# A nanobody against a DUF1659 domain-containing protein

The target is a DUF1659 domain-containing protein from Veillonellaceae.

Target sequence: MAEKQVVSGKLQLTVSYTDENNKKKNRELSFAKVKAGATAAGLMTAAQALASLQEDDLEHVKETVQYEITA

Starting nanobody: QVQLQESGGGLVQAGGSLRLSCAASGNIPSIILMGWYRQAPGKEREFVAGIISDGLPLYADSVKGRFTISRDNAKNTVYLQMNSLKPEDTAVYYCAVLAPSRYNSSILRGYWGQGTQVTVSS

This is the structural model for those sequences.
Amino acid sequence: MAEKQVVSGKLQLTVSYTDENNKKKNRELSFAKVKAGATAAGLMTAAQALASLQEDDLEHVKETVQYEITA
Amino acid sequence: QVQLQESGGGLVQAGGSLRLSCAASGNIPSIILMGWYRQAPGKEREFVAGIISDGLPLYADSVKGRFTISRDNAKNTVYLQMNSLKPEDTAVYYCAVLAPSRYNSSILRGYWGQGTQVTVSS
């Protein structure tokens, strides 16, 4: 019977800040996620916390999970 | 008022291991995130690892597989087990905590430790 096995995961944030010329800029942050099956609520909590610690505004949150299909 | 007590830094040979600890004390209703950042000379402070209250660990790509973050909620303490250390890991490591303000729970406050030096020699 075939199965899906998680081999990697990422939490990706788009955050924004105001630069020295008073212009809004975006940056992308990527974090390795080792726990499979994280809930959307838990991922949003982590994203908001990480953005707050860096004093950036949170724009987008994406999760990427890679599986290997085995028999 | 939150106080952070960091320990465990030092000098180690490449390939070696260190374990960092950070205990948060004070009257904190709940801690949302505990983690570690680092800053090497002439570089910006960068995220290393963090863990939220539900136990979800997150890592920078450069340390995934070598570092393990864990949390003891009863002691409000976060640990960073650093294995397979490389000279590139040399930096001051800062403990970071995010928690609601004691005076206004709708406001989140970031707390930072004083930093602990980690030096990895080749």

Residues are numbered sequentially along each chain, not by an antibody scheme. All structures and outcomes here are computed predictions, and none comes from an experiment.

The starting binder covers a target helix and a neighbouring strand. Its Leu33, Ile52, Ala96 and Leu98 lie along the helix, between target Gly42 and Leu53. Its Leu58 rests on target Leu11, Phe31 and Lys33, while its Tyr59 makes a backbone hydrogen bond to target Ala32 and leans on Val34. Framework Phe47 bridges the two surfaces at target Phe31 and Leu50.

Each trial mutates the best binder so far, called the reference, which is replaced only when predicted affinity rises.

## CDR2 and the helix face

Trial 1 makes Ile52Tyr/Tyr59Phe, and predicted affinity falls. Ile52 had fitted against target Gly42, Thr45 and Ala46, where a polar hydroxyl may be hard to accommodate. Phe59 could in principle keep the backbone bond, but the variant has no reliable pose in which to check.

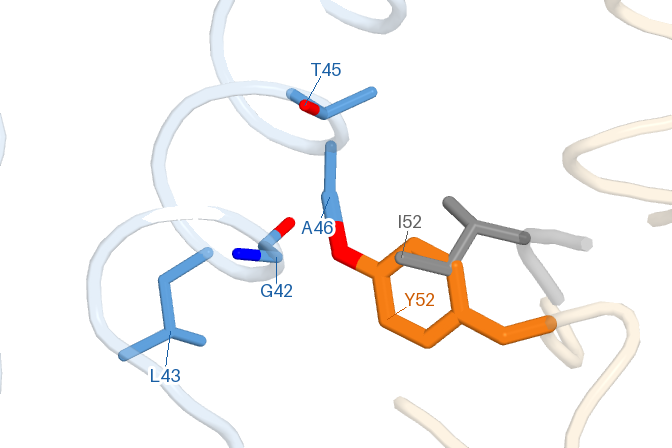
Ile52Tyr near target Gly42, Leu43, Thr45 and Ala46, with the old side chain gray, the new one orange and the target blue. Here and below, any dashes link polar atoms that lie close in one sampled model; the text counts only contacts that most of the models share.

With Ile52Gln/Leu56Val, trial 2 lowers predicted affinity. Glutamine brings an amide to a mostly nonpolar patch, and valine shortens a side chain that reached target Lys35 and Ala38. Either could cost packing, though the new placement is uncertain.

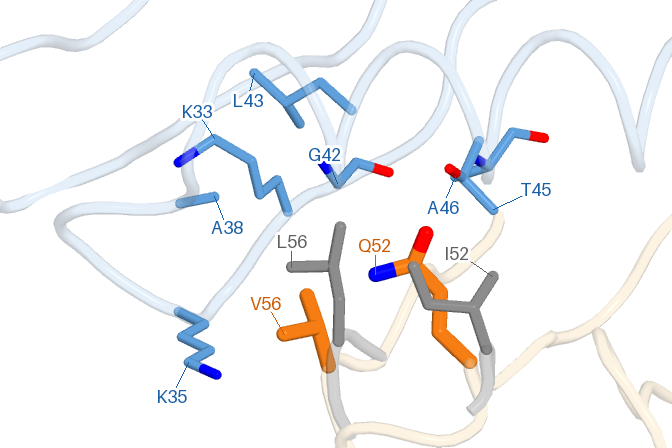
Ile52Gln/Leu56Val laid onto the earlier pose, with target Lys33, Lys35, Ala38 and Gly42 among the residues drawn.

Trial 3 combines Asp54Tyr/Leu58Ile/Gly110Leu, and predicted affinity drops. Binder Asp54 and Gly110 had only grazed the target, whereas Leu58 was well seated on the strand. Isoleucine branches nearer the backbone and may fit less well there, but no dependable pose emerges.

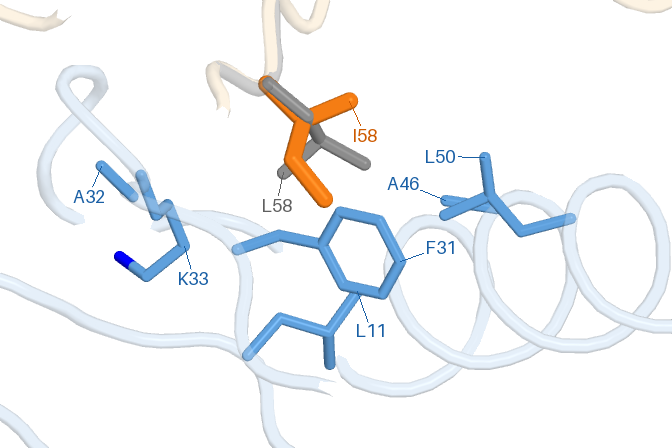
Leu58Ile laid onto the earlier pose, near target Leu11, Phe31 and Lys33.

Leu33Tyr/Tyr59Pro/Leu98Arg, in trial 4, also brings predicted affinity down. Both leucines had met the helix around target Ala49, a greasy surface that probably suits arginine poorly. Proline also lacks the backbone NH used in strand pairing. These are inferences, since the binder is not placed with confidence.

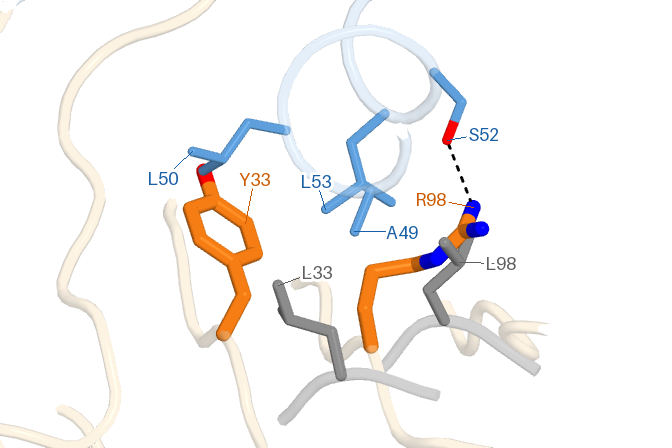
Leu98Arg and Leu33Tyr beside target Ala49, Leu50, Ser52 and Leu53.

Trial 5 introduces Ile32Thr/Ile52Phe/Pro57Thr, and predicted affinity rises sharply. Phe52 covers target Ala46, Ala49 and Leu50, further along the helix than isoleucine sat. Thr32 only brushes target Ala49, and Thr57 skims Ala32 to Val34 where proline pressed on Val34. Binder Leu33 loses its helix contacts, and binder Tyr37 moves from target Gln54 to Leu53. A flat ring over small alanines is a plausible gain, though the three mutations are not separated. This becomes the reference.

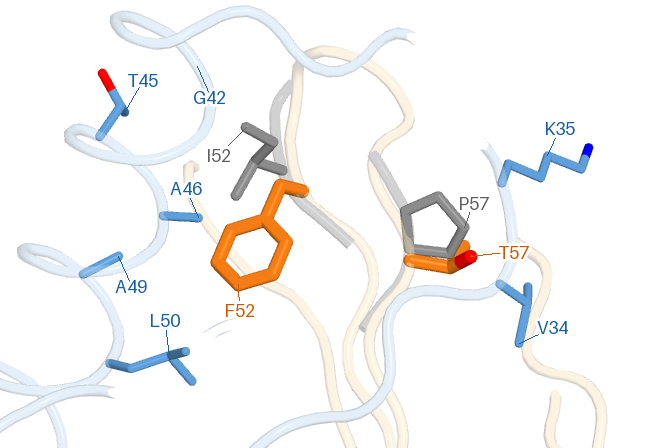
Ile52Phe and Pro57Thr, with target Val34, Ala46, Ala49 and Leu50 among the residues drawn.

## The surrounding loops and CDR3

In trial 6, Ser30His/Gly55Asn/Ala99Lys leaves predicted affinity about level. None of these positions holds a steady target contact before or after, and binder Phe52 slipping off target Ala49 carries no evident cost.

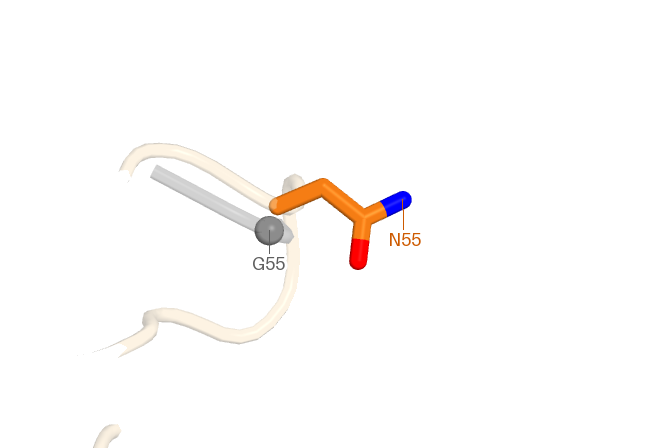
Gly55Asn, with no target residue close enough to draw.

Trial 7 tries Phe52Ile/Asp54Ser/Pro100Lys, and predicted affinity falls. Ile52 returns to target Gly42 and Ala46, giving up Ala49 and Leu50, which binder Leu33 takes back. Binder Tyr37 leaves target Leu53, while Ser54 and Lys100 make no lasting contact. This partial reversal of trial 5 suggests that the ring contributed there.

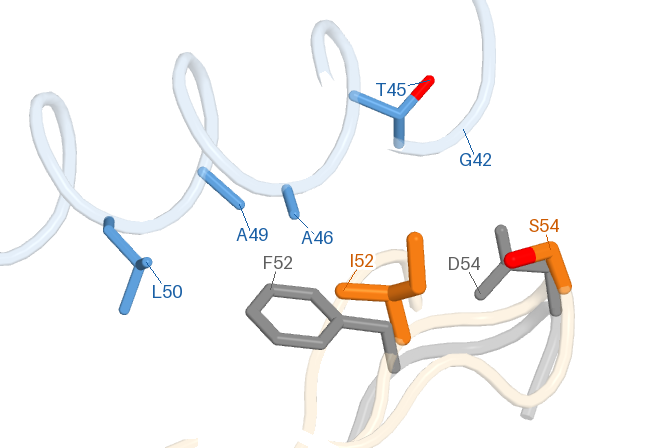
Phe52Ile and Asp54Ser near target Gly42, Thr45, Ala46, Ala49 and Leu50.

Leu98Ala/Ser106Thr/Arg109Gly raises predicted affinity in trial 8. Ala98 still reaches target Ala49 and Leu53, and binder Leu33 now meets both, although Phe52 leaves Ala49. Positions 106 and 109 stay off the target. The smaller residue at 98 may let the helix settle closer, but a change in loop shape could matter as much. All three mutations enter the reference.

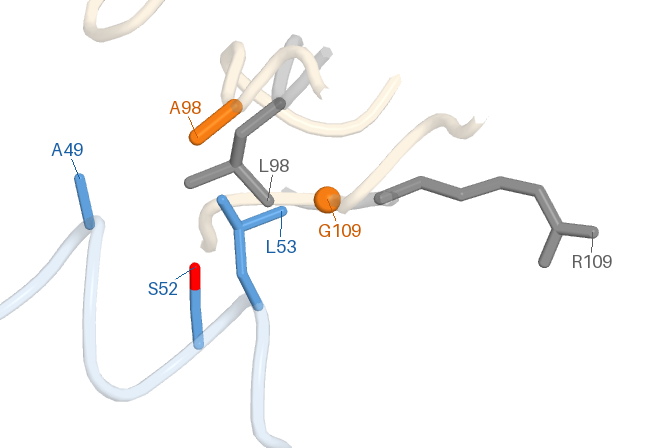
Leu98Ala and Arg109Gly, with target Ala49, Ser52 and Leu53.

## The strand edge and the helix

Trial 9 pairs Leu58Thr/Tyr59Ser, and predicted affinity falls steeply. Small polar side chains replace those that covered target Leu11, Phe31, Lys33 and Val34. No trustworthy pose remains, consistent with the strand needing nonpolar cover.

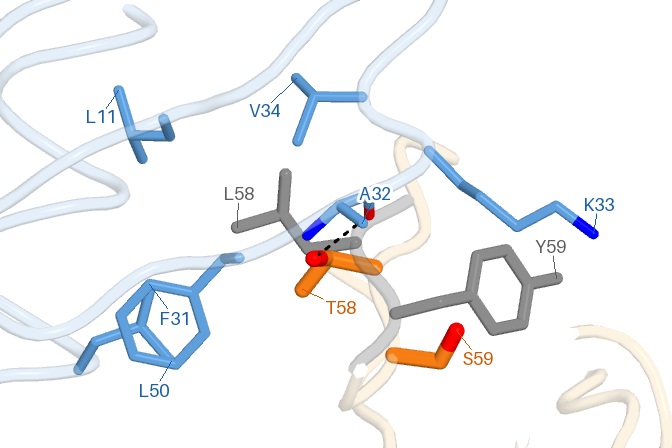
Leu58Thr/Tyr59Ser beside target Leu11 and Phe31 through Val34.

For Leu33Asp/Thr57Ser, trial 10 shows a large fall in predicted affinity. Leu33 had packed against target Ala49 and Leu53, but aspartate merely grazes Ala49. Ser57 keeps threonine's light contacts, so a charge beside the nonpolar helix is the likelier cause.

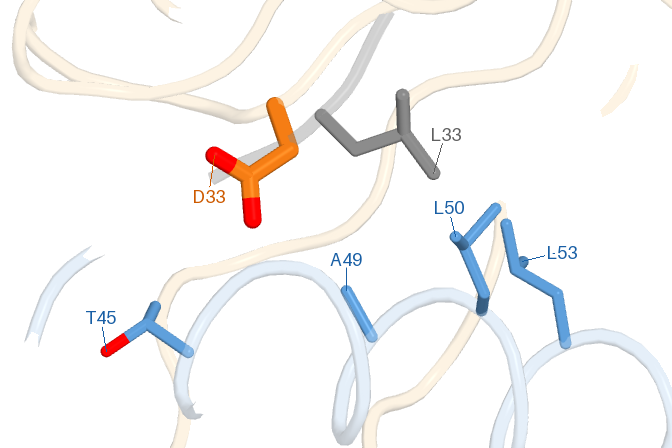
Leu33Asp facing target Thr45, Ala49, Leu50 and Leu53.

Trial 11 makes Thr32Phe/Leu56Gly, and predicted affinity drops heavily. Phenylalanine adds bulk where threonine skimmed target Thr45 and Ala49, and glycine removes the side chain lying on target Lys33. With the pose unresolved, crowding and lost packing are both possible.

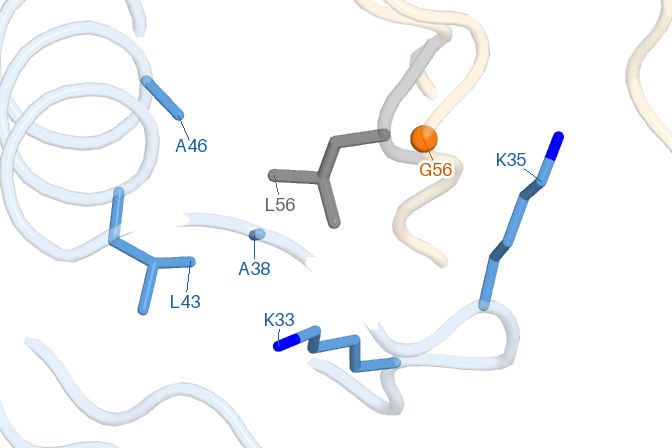
Leu56Gly near target Lys33, Lys35, Ala38, Leu43 and Ala46.

Phe52Tyr/Tyr59Gly/Gly110Ala sends predicted affinity far down in trial 12. Tyr52 keeps target Ala46 and Leu50, and Ala110 firms up a contact with target Leu53. Gly59 preserves the backbone bond but loses target Val34, while binder Lys64 leaves target Ala32. The bond may need a large side chain supporting it, though the added hydroxyl or methyl could also hurt.

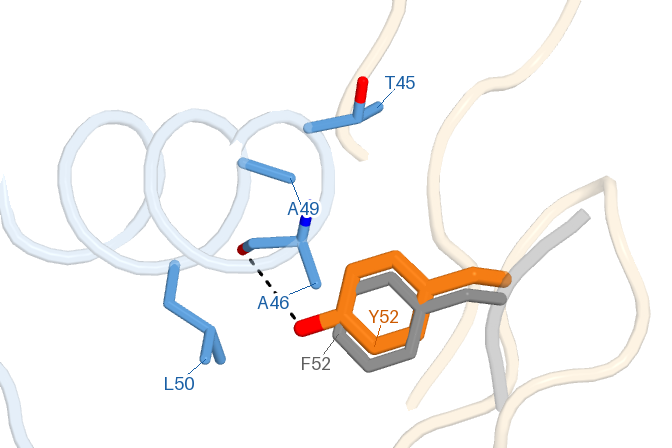
Phe52Tyr against target Thr45, Ala46, Ala49 and Leu50.

In trial 13, Leu33Met/Leu56Phe/Gly110Leu lowers predicted affinity. Phe56 extends from target Lys33 to Ala38, Gly42, Leu43 and Ala46, and Leu110 meets target Ser52 and Leu53. However, Met33 loses target Ala49, binder Ala98 loses target Leu53, and a salt bridge between binder Asp61 and target Lys10 breaks. The extra bulk may displace contacts worth more than those it adds.

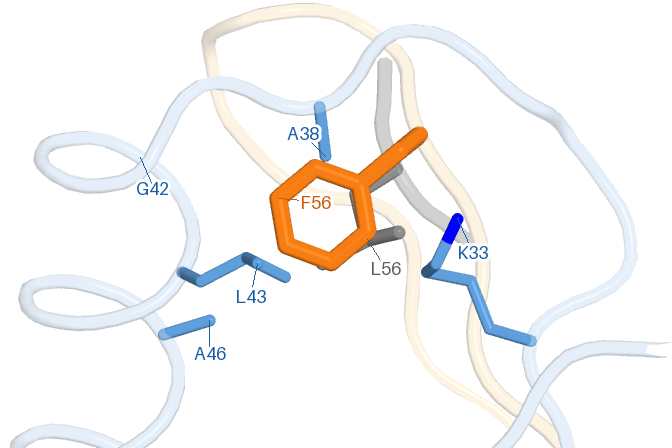
Leu56Phe among target Lys33, Ala38, Gly42, Leu43 and Ala46.

Trial 14 tests Phe52Val/Tyr59Trp, and predicted affinity holds roughly steady. Val52 retains only target Ala46, but binder Leu33 and Leu58 take over target Leu50. Trp59 keeps the backbone bond and packs on target Ala32 instead of Val34. Such compensation may explain why the ring at 52 is dispensable in this pairing.

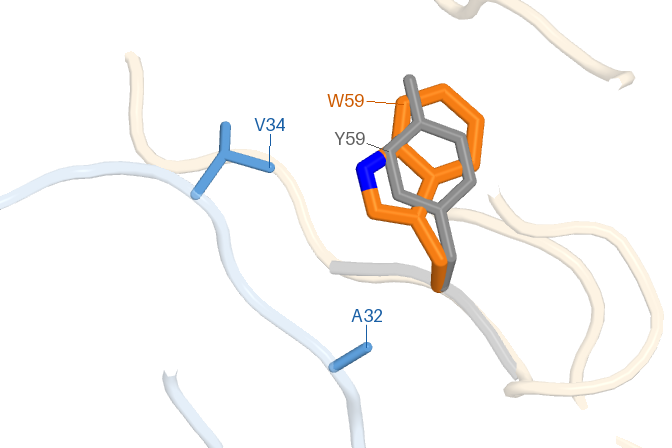
Tyr59Trp beside target Ala32 and Val34.

## The rim of CDR1 and CDR3

With Ser30His/Ser101Glu, predicted affinity rises in trial 15. Neither position touches the target steadily, before or after, so direct contacts do not explain the gain. Binder Leu33 adds target Leu50 and Phe52 regains target Ala49, perhaps through a shift in the loops. This is the new reference.

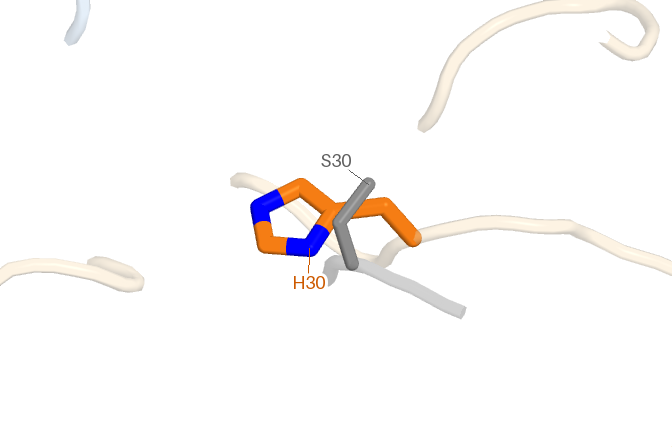
Ser30His, with no target residue near enough to show.

Trial 16 applies Ser53Asp/Pro100Val/Arg102Gly, and predicted affinity declines. Val100 reaches target Gln48 and Ala49, which proline did not, while binder Phe52 loses Ala49. Positions 53 and 102 remain out of contact. Replacing proline and adding glycine may leave CDR3 too flexible.

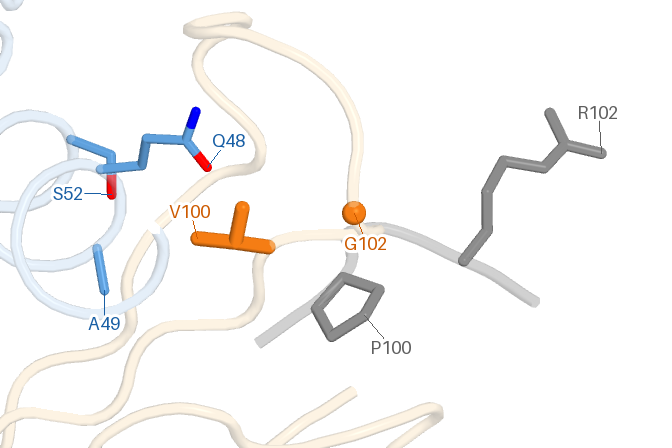
Pro100Val and Arg102Gly near target Gln48, Ala49 and Ser52, with the old binder laid onto the new pose.

Ser53Asp/Ala99Lys/Pro100Val leaves predicted affinity essentially unchanged in trial 17. Val100 meets target Thr45 and Ala49, again as Phe52 loses Ala49, and Asp53 and Lys99 make no steady contact. Binder Arg102 now reaches target Thr45, and binder Ile107 reaches target Ser52. Keeping Arg102 may account for the difference from trial 16, although Lys99 also differs.

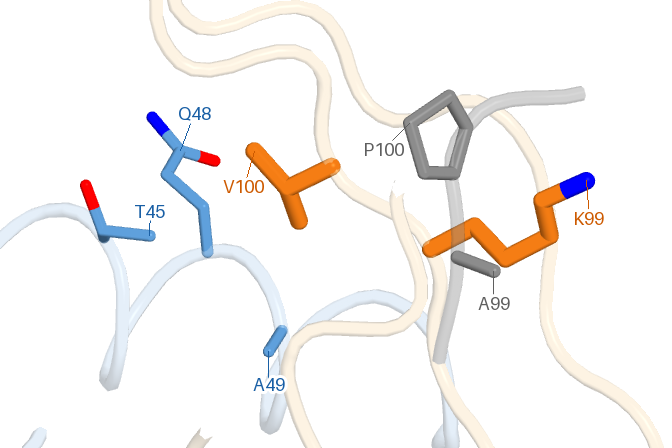
Pro100Val and Ala99Lys near target Thr45, Gln48 and Ala49, with the old binder laid onto the new pose.

## The whole interface

The best design comes from trial 15 and carries Ser30His/Ile32Thr/Ile52Phe/Pro57Thr/Leu98Ala/Ser101Glu/Ser106Thr/Arg109Gly. Its predicted affinity is far above that of the start, and its modelled interface is moderately confident.

Final nanobody: QVQLQESGGGLVQAGGSLRLSCAASGNIPHITLMGWYRQAPGKEREFVAGIFSDGLTLYADSVKGRFTISRDNAKNTVYLQMNSLKPEDTAVYYCAVAAPERYNSTILGGYWGQGTQVTVSS

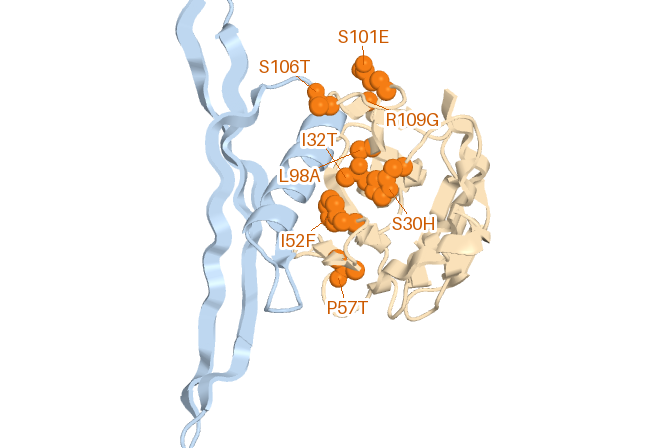
The final complex, with the target pale blue, the binder pale orange and side chains that differ from the start as orange spheres.

The predictions favor close nonpolar cover of target Ala46, Ala49, Leu50 and Leu53. The binder supplies it with leucine at 33, phenylalanine at 52 and small alanines at 96 and 98, backed by framework Tyr37, Phe47 and Trp112. On the strand, they favor binder Leu56 on target Lys33, Leu58 over target Leu11 and Phe31, and a large aromatic at 59 beside the backbone bond to target Ala32.

They disfavor charge at binder positions 33 and 98, polar groups at 52, smaller residues at 56, 58 and 59, and added bulk at 110. Each of these comes from combined mutations, so the pattern is firmer than any single assignment. Additional contacts at the rim do not by themselves raise predicted affinity.